# Mutating a minibinder against a DUF35 domain-containing protein

The starting design was a 94-residue minibinder with three strands and two helices, set against a DUF35 domain-containing protein from the Patescibacteria group.

Target sequence: MKKTTKERQKVALLSRRKVVLAENLFREVVPSDVIVRENPRTVTHRHTYGGLSKFFLQLTARKLYGTKCRSTSCAHTGIWLPPRVHCPDCWEKMCWVEIDTSGAKVYTHSMTNLPGAGFMLSTPCPLISVEIPGVCTKFMSYLSKFGEGEPYIGMPVKPVFRTRRPTYTILDVSWVPNE

Starting binder: GHDDDDIDEYIYIQVQPYEMYRNGKLESLYRFSIEALDPKTGDLELFPYLINLANFDKELEEFLEFLREEFGFSDEEIEIVREFVEDFHERYSH

Folding the sequences together gives this model.
């Protein structure tokens, strides 16, 4: 029962704030800070930033948006998340749809132990894919610490949003258990 | 009594030992992972923070001032964090 790697914790309740202090004794070693250039062409070949900016802006309003094909004859009837500007099959411009995240649940999970300063959630951090009713894709994201417990397939989840200091990336949304 | 309806903010701060090569030199650090949640809105803030152990006392004070400025920590909250981190450091660094 106590042979876990559970972090030592201290909980303080001061006024209207609950502070949890924890430690992780696993020493993280970052062997090199070599900077590698990735594909430099993403902006010049795509109009997706202009066409998909609504998705990222709506995260700052605590809303999750996907897209759905406008064509009634299209084989794709579900909502795409992340959104697409055009339908992959029929090339029609897709419509924006606000996603109702009720019923969202963990579809798959693994554990991320990322080195370096770029990752902001506490490590180890569950990496999850989220299944949302009406969405035909699985949404890759992370499980935050405020929903204590180990992730499991089928765990109900709800989104939390980084609104005050947005990065305007997918990391502006993560998930907690939805008790 | 006090329950979740009385809480305006949850703050989780984790300290972890960290080693990093910079300019060919191995530096020993603590990494703080700070997660702050407004439970009423679902707003989440995330802050990584590093302190270099070569200058622990000075860098701890800078971290504590960051907490005061960023989150409005009171002197009491600052002392709770200081005691926790200093206790951790004493155990880790011996």
């Amino acid at each position: 029962m106590k042979k876990t790697t559970k972090e030592r914790q201290k909980v303080a309740l001061l006024s209207r704030r609950k502070v949890v202090l924890a430690e992780n004794l696993f020493r993280e070693v970052v062997p090199s800070d070599v900077i590698v250039r990735e594909n430099p062409r993403t902006v010049t070949h795509r109009h997706t930033y202009g066409g998909l900016s609504k998705f990222f802006l709506q995260l700052t309003a605590r809303k999750l948006y996907g897209t759905k094909c406008r064509s009634t004859s299209c084989a794709h009837t579900g909502i795409w998340l992340p959104p697409r500007v055009h339908c992959p099959d029929c090339w029609e411009k897709m419509c924006w749809v606000e996603i109702d995240t009720s019923g969202a649940k963990v579809y798959t999970h693994s554990m991320t132990n990322l080195p370096g300063a770029g990752f902001m959630l506490s490590t180890p951090c569950p990496l999850i894919s989220v299944e949302i009713p009406g969405v035909c894709t699985k949404f890759m994201s992370y499980l935050s610490k405020f929903g204590e417990g180990e992730p499991y397939i089928g765990m109900p989840v709800k989104p939390v949003f980084r609104t005050r200091r947005p990065t305007y990336t997918i990391l502006d949304v993560s998930w907690v258990p939805n008790e | 009594g006090h329950d979740d309806d009385d809480i305006d903010e949850y703050i989780y701060i984790q300290v972890q030992p960290y080693e990093m090569y910079r300019n060919g030199k191995l530096e020993s650090l603590y990494r703080f992972s700070i997660e702050a949640l407004d439970p009423k809105t679902g707003d989440l803030e995330l802050f990584p923070y590093l302190i270099n152990l070569a200058n622990f006392d000075k860098e701890l004070e800078e971290f504590l001032e960051f907490l005061r400025e960023e989150f409005g920590f009171s002197d009491e909250e600052i002392e709770i964090v200081r005691e926790f981190v200093e206790d951790f450091h004493e155990r880790y660094s011996h």

The binder's first strand paired backbone to backbone with the target from K18 to V30. Its second and third strands covered target M120, L121, F146 and V160, while its second helix lay over target L14 and L21. Acidic binder side chains met several target arginines, including R16 and R17.

All structures were predicted, and each outcome came from comparing modelled interfaces, with nothing measured.

## Round 1: Q14H

Predicted affinity fell with Q14H. The glutamine, midway along the binder's first strand, had nestled against target A22, E23, N24 and S122. The histidine variant could not be placed reliably, so its contacts were unknown. A rigid ring may have fitted this site less well than a flexible amide. The starting design remained the running best.

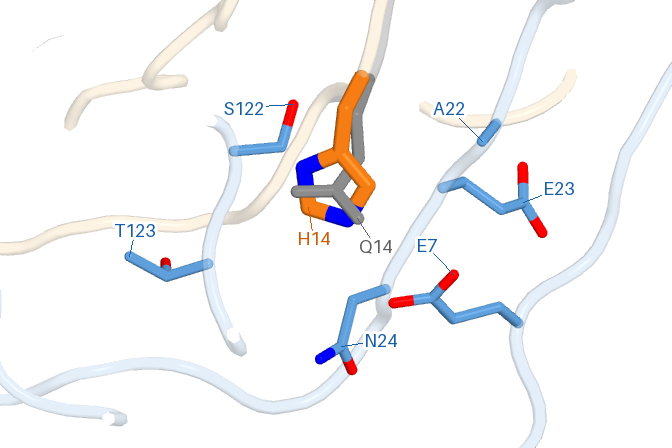
Q14H among target A22, E23, N24 and S122, with the old side chain gray, the new one orange and target residues blue. Dashes in these pictures mark polar contacts in a single prediction; a bond that most other predictions lack is treated as absent in the text.

## Round 2: R31M

R31M left computed binding about level. The arginine on the binder's second strand had donated a hydrogen bond to the backbone of target F119, whereas methionine found no lasting partner. Binder Q16, M20 and L46 each lost a contact too. These interactions apparently contributed little, and the mutation was set aside.

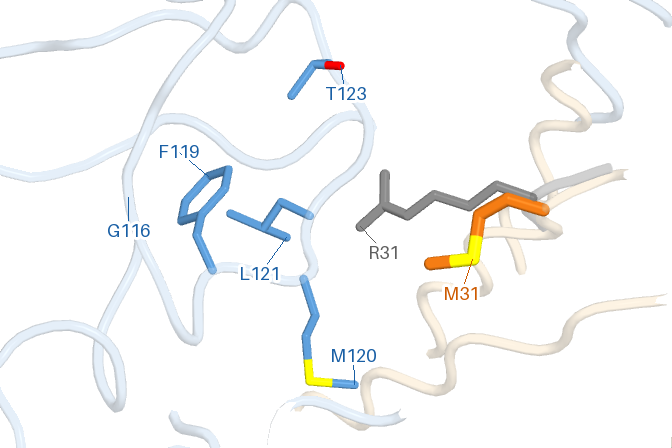
R31M near target F119, M120 and L121.

## Round 3: P48R

With P48R, the modelled interaction got much stronger. Proline, on the binder's third strand, had only rested against target M120. Arginine preserved that packing and added hydrogen bonds to the backbones of target F119 and L121. Binder L46 gained packing against target R162, while binder M20 and Y21 each lost a contact and binder R31 released target F119.

Loops often expose backbone carbonyls, and arginine has the length and the donors to reach several at once, which plausibly explains the gain. Removing proline may also have relaxed the strand. P48R was carried forward in the new running best.

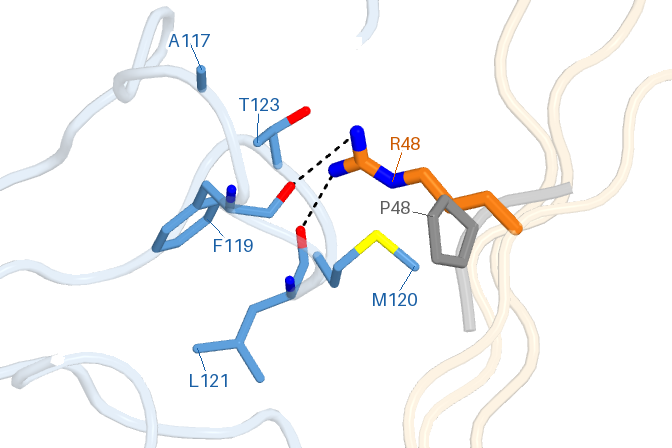
P48R beside target F119, M120 and L121.

## Round 4: H94N

Predicted affinity held steady after H94N. Neither histidine nor asparagine made a persistent target contact from the binder's last position, so there was probably little to gain or lose. The running best kept H94.

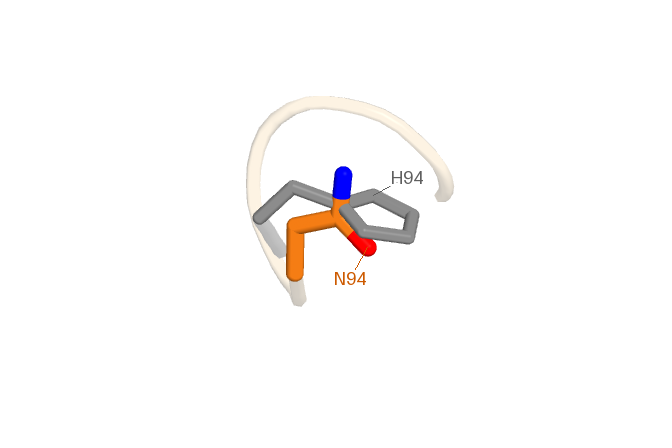
H94N, with no target residue near enough to be drawn.

## Round 5: D6N

D6N made no appreciable difference to the modelled interface. Both residues in this binder loop formed a backbone hydrogen bond to target R16, and farther away binder Y21 picked up target S32. A backbone contact can survive a change of side chain, which may be why the charge was dispensable. The mutation was not kept.

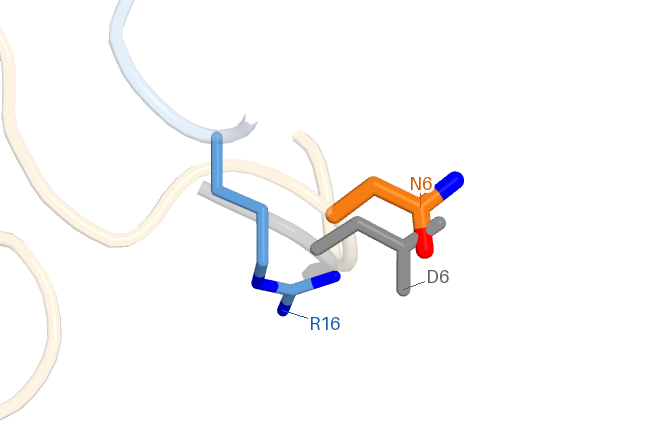
D6N next to target R16.

## Round 6: E35F

Computed binding went down sharply with E35F. The glutamate on the binder's second strand had lain against target L121 and F146 while hydrogen-bonding to both the backbone and side chain of target S122. No trustworthy arrangement of the complex emerged for phenylalanine.

Hydrophobic neighbours can make an aromatic residue look attractive, but this ring could supply neither hydrogen bond and may also have been too bulky. E35 stayed.

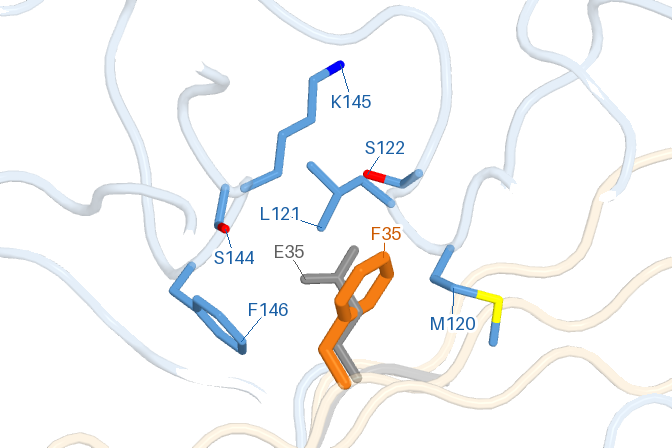
E35F among target L121, S122 and F146.

## Round 7: E9Y

The modelled interface deteriorated with E9Y. At the start of the binder's first strand, tyrosine retained the backbone pairing with target K18 but gave up glutamate's salt bridge to target R17. Losing that charge pair was the likely cost. New contacts from binder Y21 to target S32 and from binder G72 to target R17 did not compensate, and the running best was unchanged.

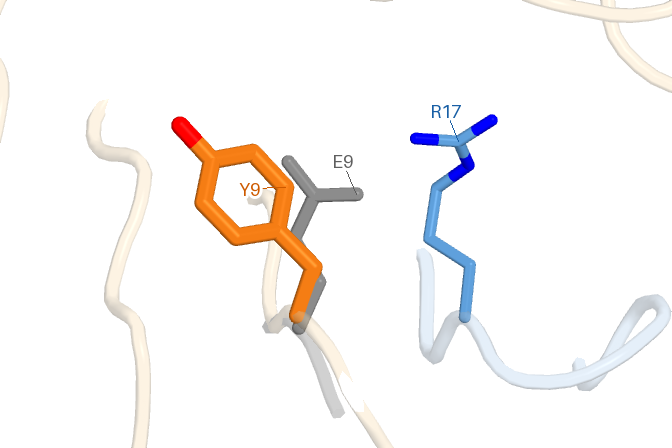
E9Y alongside target R17.

## Round 8: E77A

After E77A, predicted affinity was much the same. From the binder's second helix, glutamate had contacted target L14 and formed a salt bridge with target R17; alanine merely grazed L14. Binder F73 gained packing against target V19, while binder Q14 lost its contact with target A22.

Two salt bridges to the same arginine thus seemed unequal in value, with the one from binder E9 mattering more, though the contacts alone did not show why. E77A was not adopted.

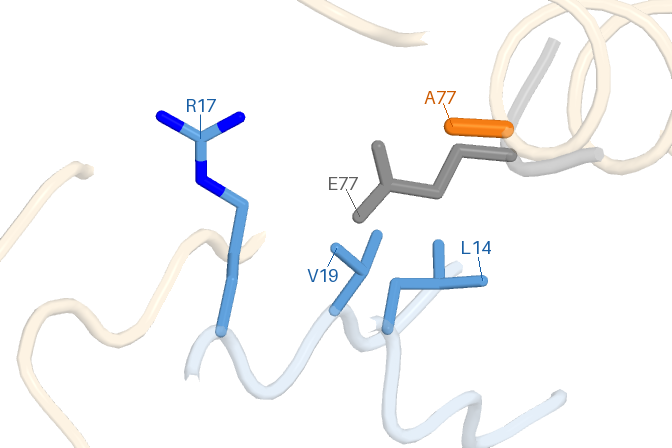
E77A facing target L14, R17 and V19.

## Round 9: M20E

M20E had little effect on computed binding. In the running best, this methionine on the binder's first strand only brushed target V30, and glutamate made no consistent contact. The side chain appeared peripheral, and methionine was retained.

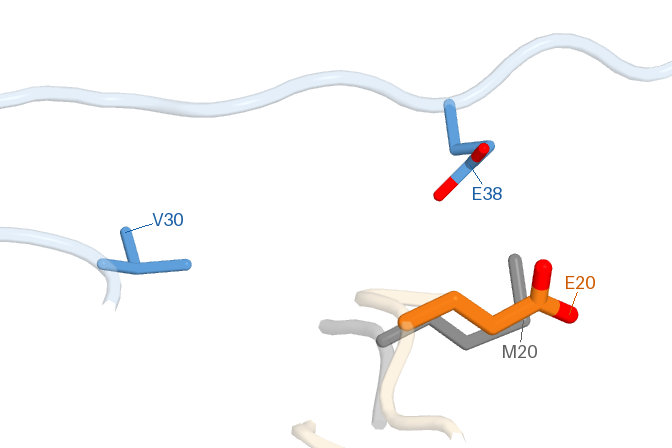
M20E with target V30 and E38.

## Round 10: H2F

Predicted affinity rose substantially with H2F. Histidine, in the binder's N-terminal loop, had had no stable partner. Phenylalanine settled against target F146, V176 and P177 and made a backbone hydrogen bond to target K158. The loop's hydrogen bond to target R16 passed from binder D6 to D5. Among other adjustments, binder Y12 traded target K145 for G147, and binder I80 reached target A12.

Burying a nonpolar ring on this hydrophobic patch probably turned a loose end into an anchor. H2F joined P48R in the running best.

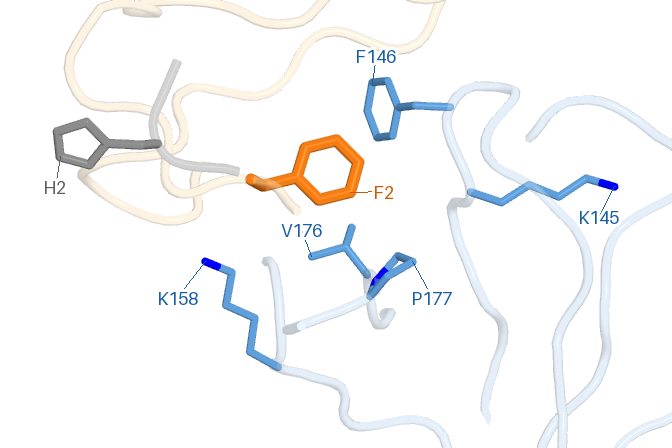
H2F near target F146, K158, V176 and P177, with the old binder laid onto the new pose.

## Round 11: F2D

F2D made the modelled interaction far weaker. Aspartate kept none of phenylalanine's contacts with target F146, K158, V176 and P177, and binder D5 lost its hydrogen bond to target R16. A small charged group is costly to bury against nonpolar atoms. Since neither histidine nor aspartate engaged the patch, hydrophobic packing was the likely source of phenylalanine's advantage. F2 was kept.

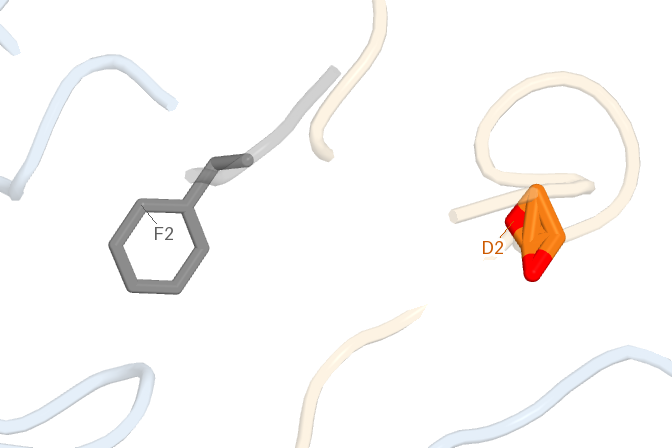
F2D, with the old binder laid onto the new pose and no target residue close enough to be drawn.

## Round 12: F71R

Computed binding scarcely moved with F71R. This position in the binder's first helix hydrogen-bonded to target R17 through its backbone, and arginine did likewise. Binder I80 also gained a contact with target L14. The drastic change in chemistry was probably tolerated because the bond did not need the side chain. The running best retained F71.

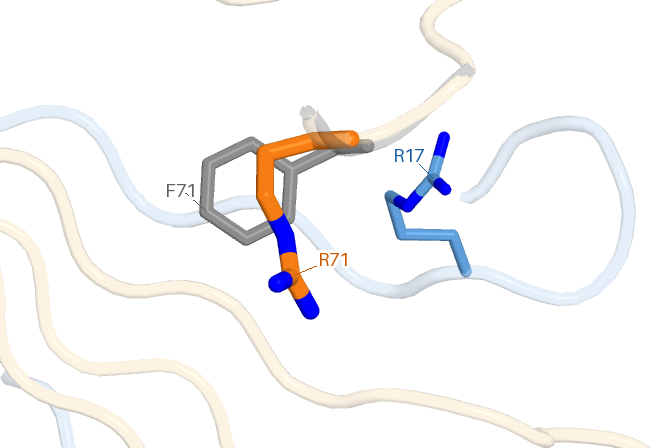
F71R close to target R17.

## Round 13: Y92F

Y92F gave a modelled interface of similar quality. Without the hydroxyl, this ring on the binder's second helix contacted target R27 instead of target K2, and binder Y21 lost its backbone pairing with target V30. These changes either balanced out or mattered little, and the mutation was left behind.

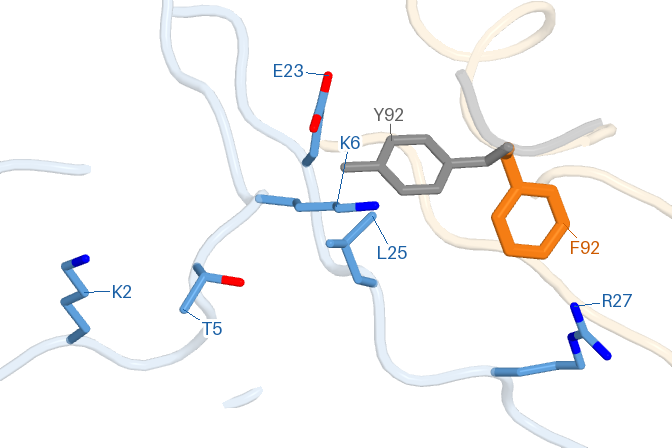
Y92F in the vicinity of target K2, E23, L25 and R27.

## Round 14: F84Y

Predicted affinity was essentially unchanged by F84Y. On the binder's second helix, phenylalanine had touched target R8 to K10 and L21 to E23. Tyrosine still packed against target K10, L21 and A22, and formed hydrogen bonds to the backbones of target R8 and E23. Meanwhile, binder F2 lost its bond to target K158.

A buried hydroxyl must shed water, so its new bonds may only have repaid that cost and the lost contacts. F84 remained.

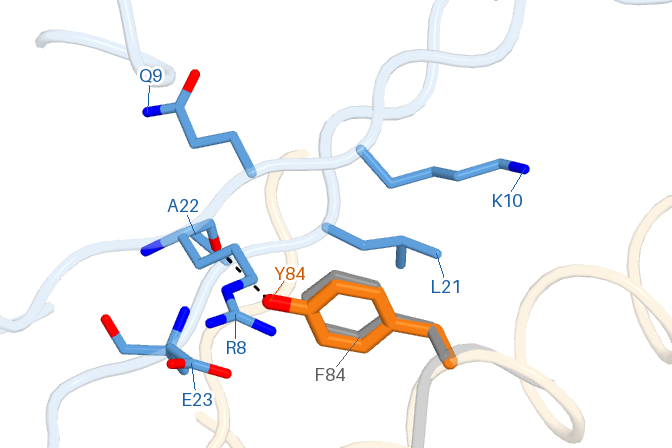
F84Y amid target R8, K10, L21, A22 and E23.

## Round 15: D8H

With D8H, predicted affinity was lower. In the loop before the binder's first strand, aspartate had engaged target R16 through backbone pairing, packing and a salt bridge. Histidine kept the first two but offered an ordinary hydrogen bond in place of the charge pair, probably a poorer match for arginine. Nearby, binder F2, D5 and I7 lost contacts with target K158, R16 and K18, respectively, suggesting that the loop had loosened. Extra packing by binder Q14 and I80 did not make up the difference, and D8 was kept.

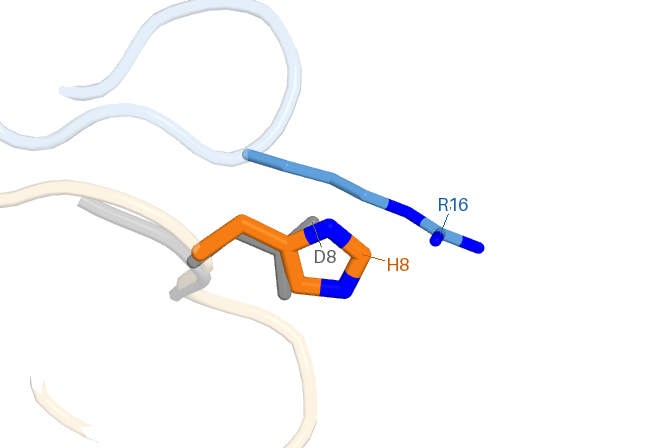
D8H beside target R16.

## The final design and what this target wants

The best design overall carried H2F and P48R. Its predicted affinity was far higher than that of the start, and its interface was modelled with confidence.

Final binder: GFDDDDIDEYIYIQVQPYEMYRNGKLESLYRFSIEALDPKTGDLELFRYLINLANFDKELEEFLEFLREEFGFSDEEIEIVREFVEDFHERYSH

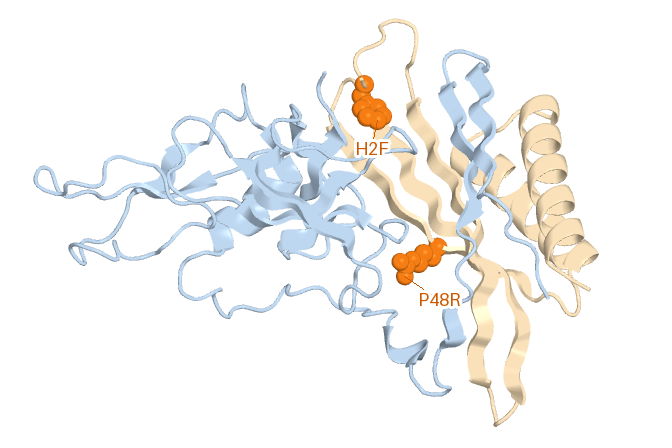
The final complex, with the target pale blue, the binder pale orange and the H2F and P48R side chains as orange spheres.

The predictions favored a binder whose first strand paired along target K18 to V30, supported by two anchors. One was a hydrophobic ring at binder position 2, against target F146, V176 and P177. The other was arginine at binder position 48, donating hydrogen bonds to the backbone of target F119 and L121.

They also favored keeping acidic binder residues D8 and E9 opposite target R16 and R17, binder E35 bonded to target S122, and glutamine at binder position 14. Ring-bearing replacements at these four positions all lowered predicted affinity, as did aspartate at position 2, making these the changes to avoid. The substitutions tried at binder positions 6, 20, 31, 71, 77, 84, 92 and 94 were tolerated but brought no clear computed benefit.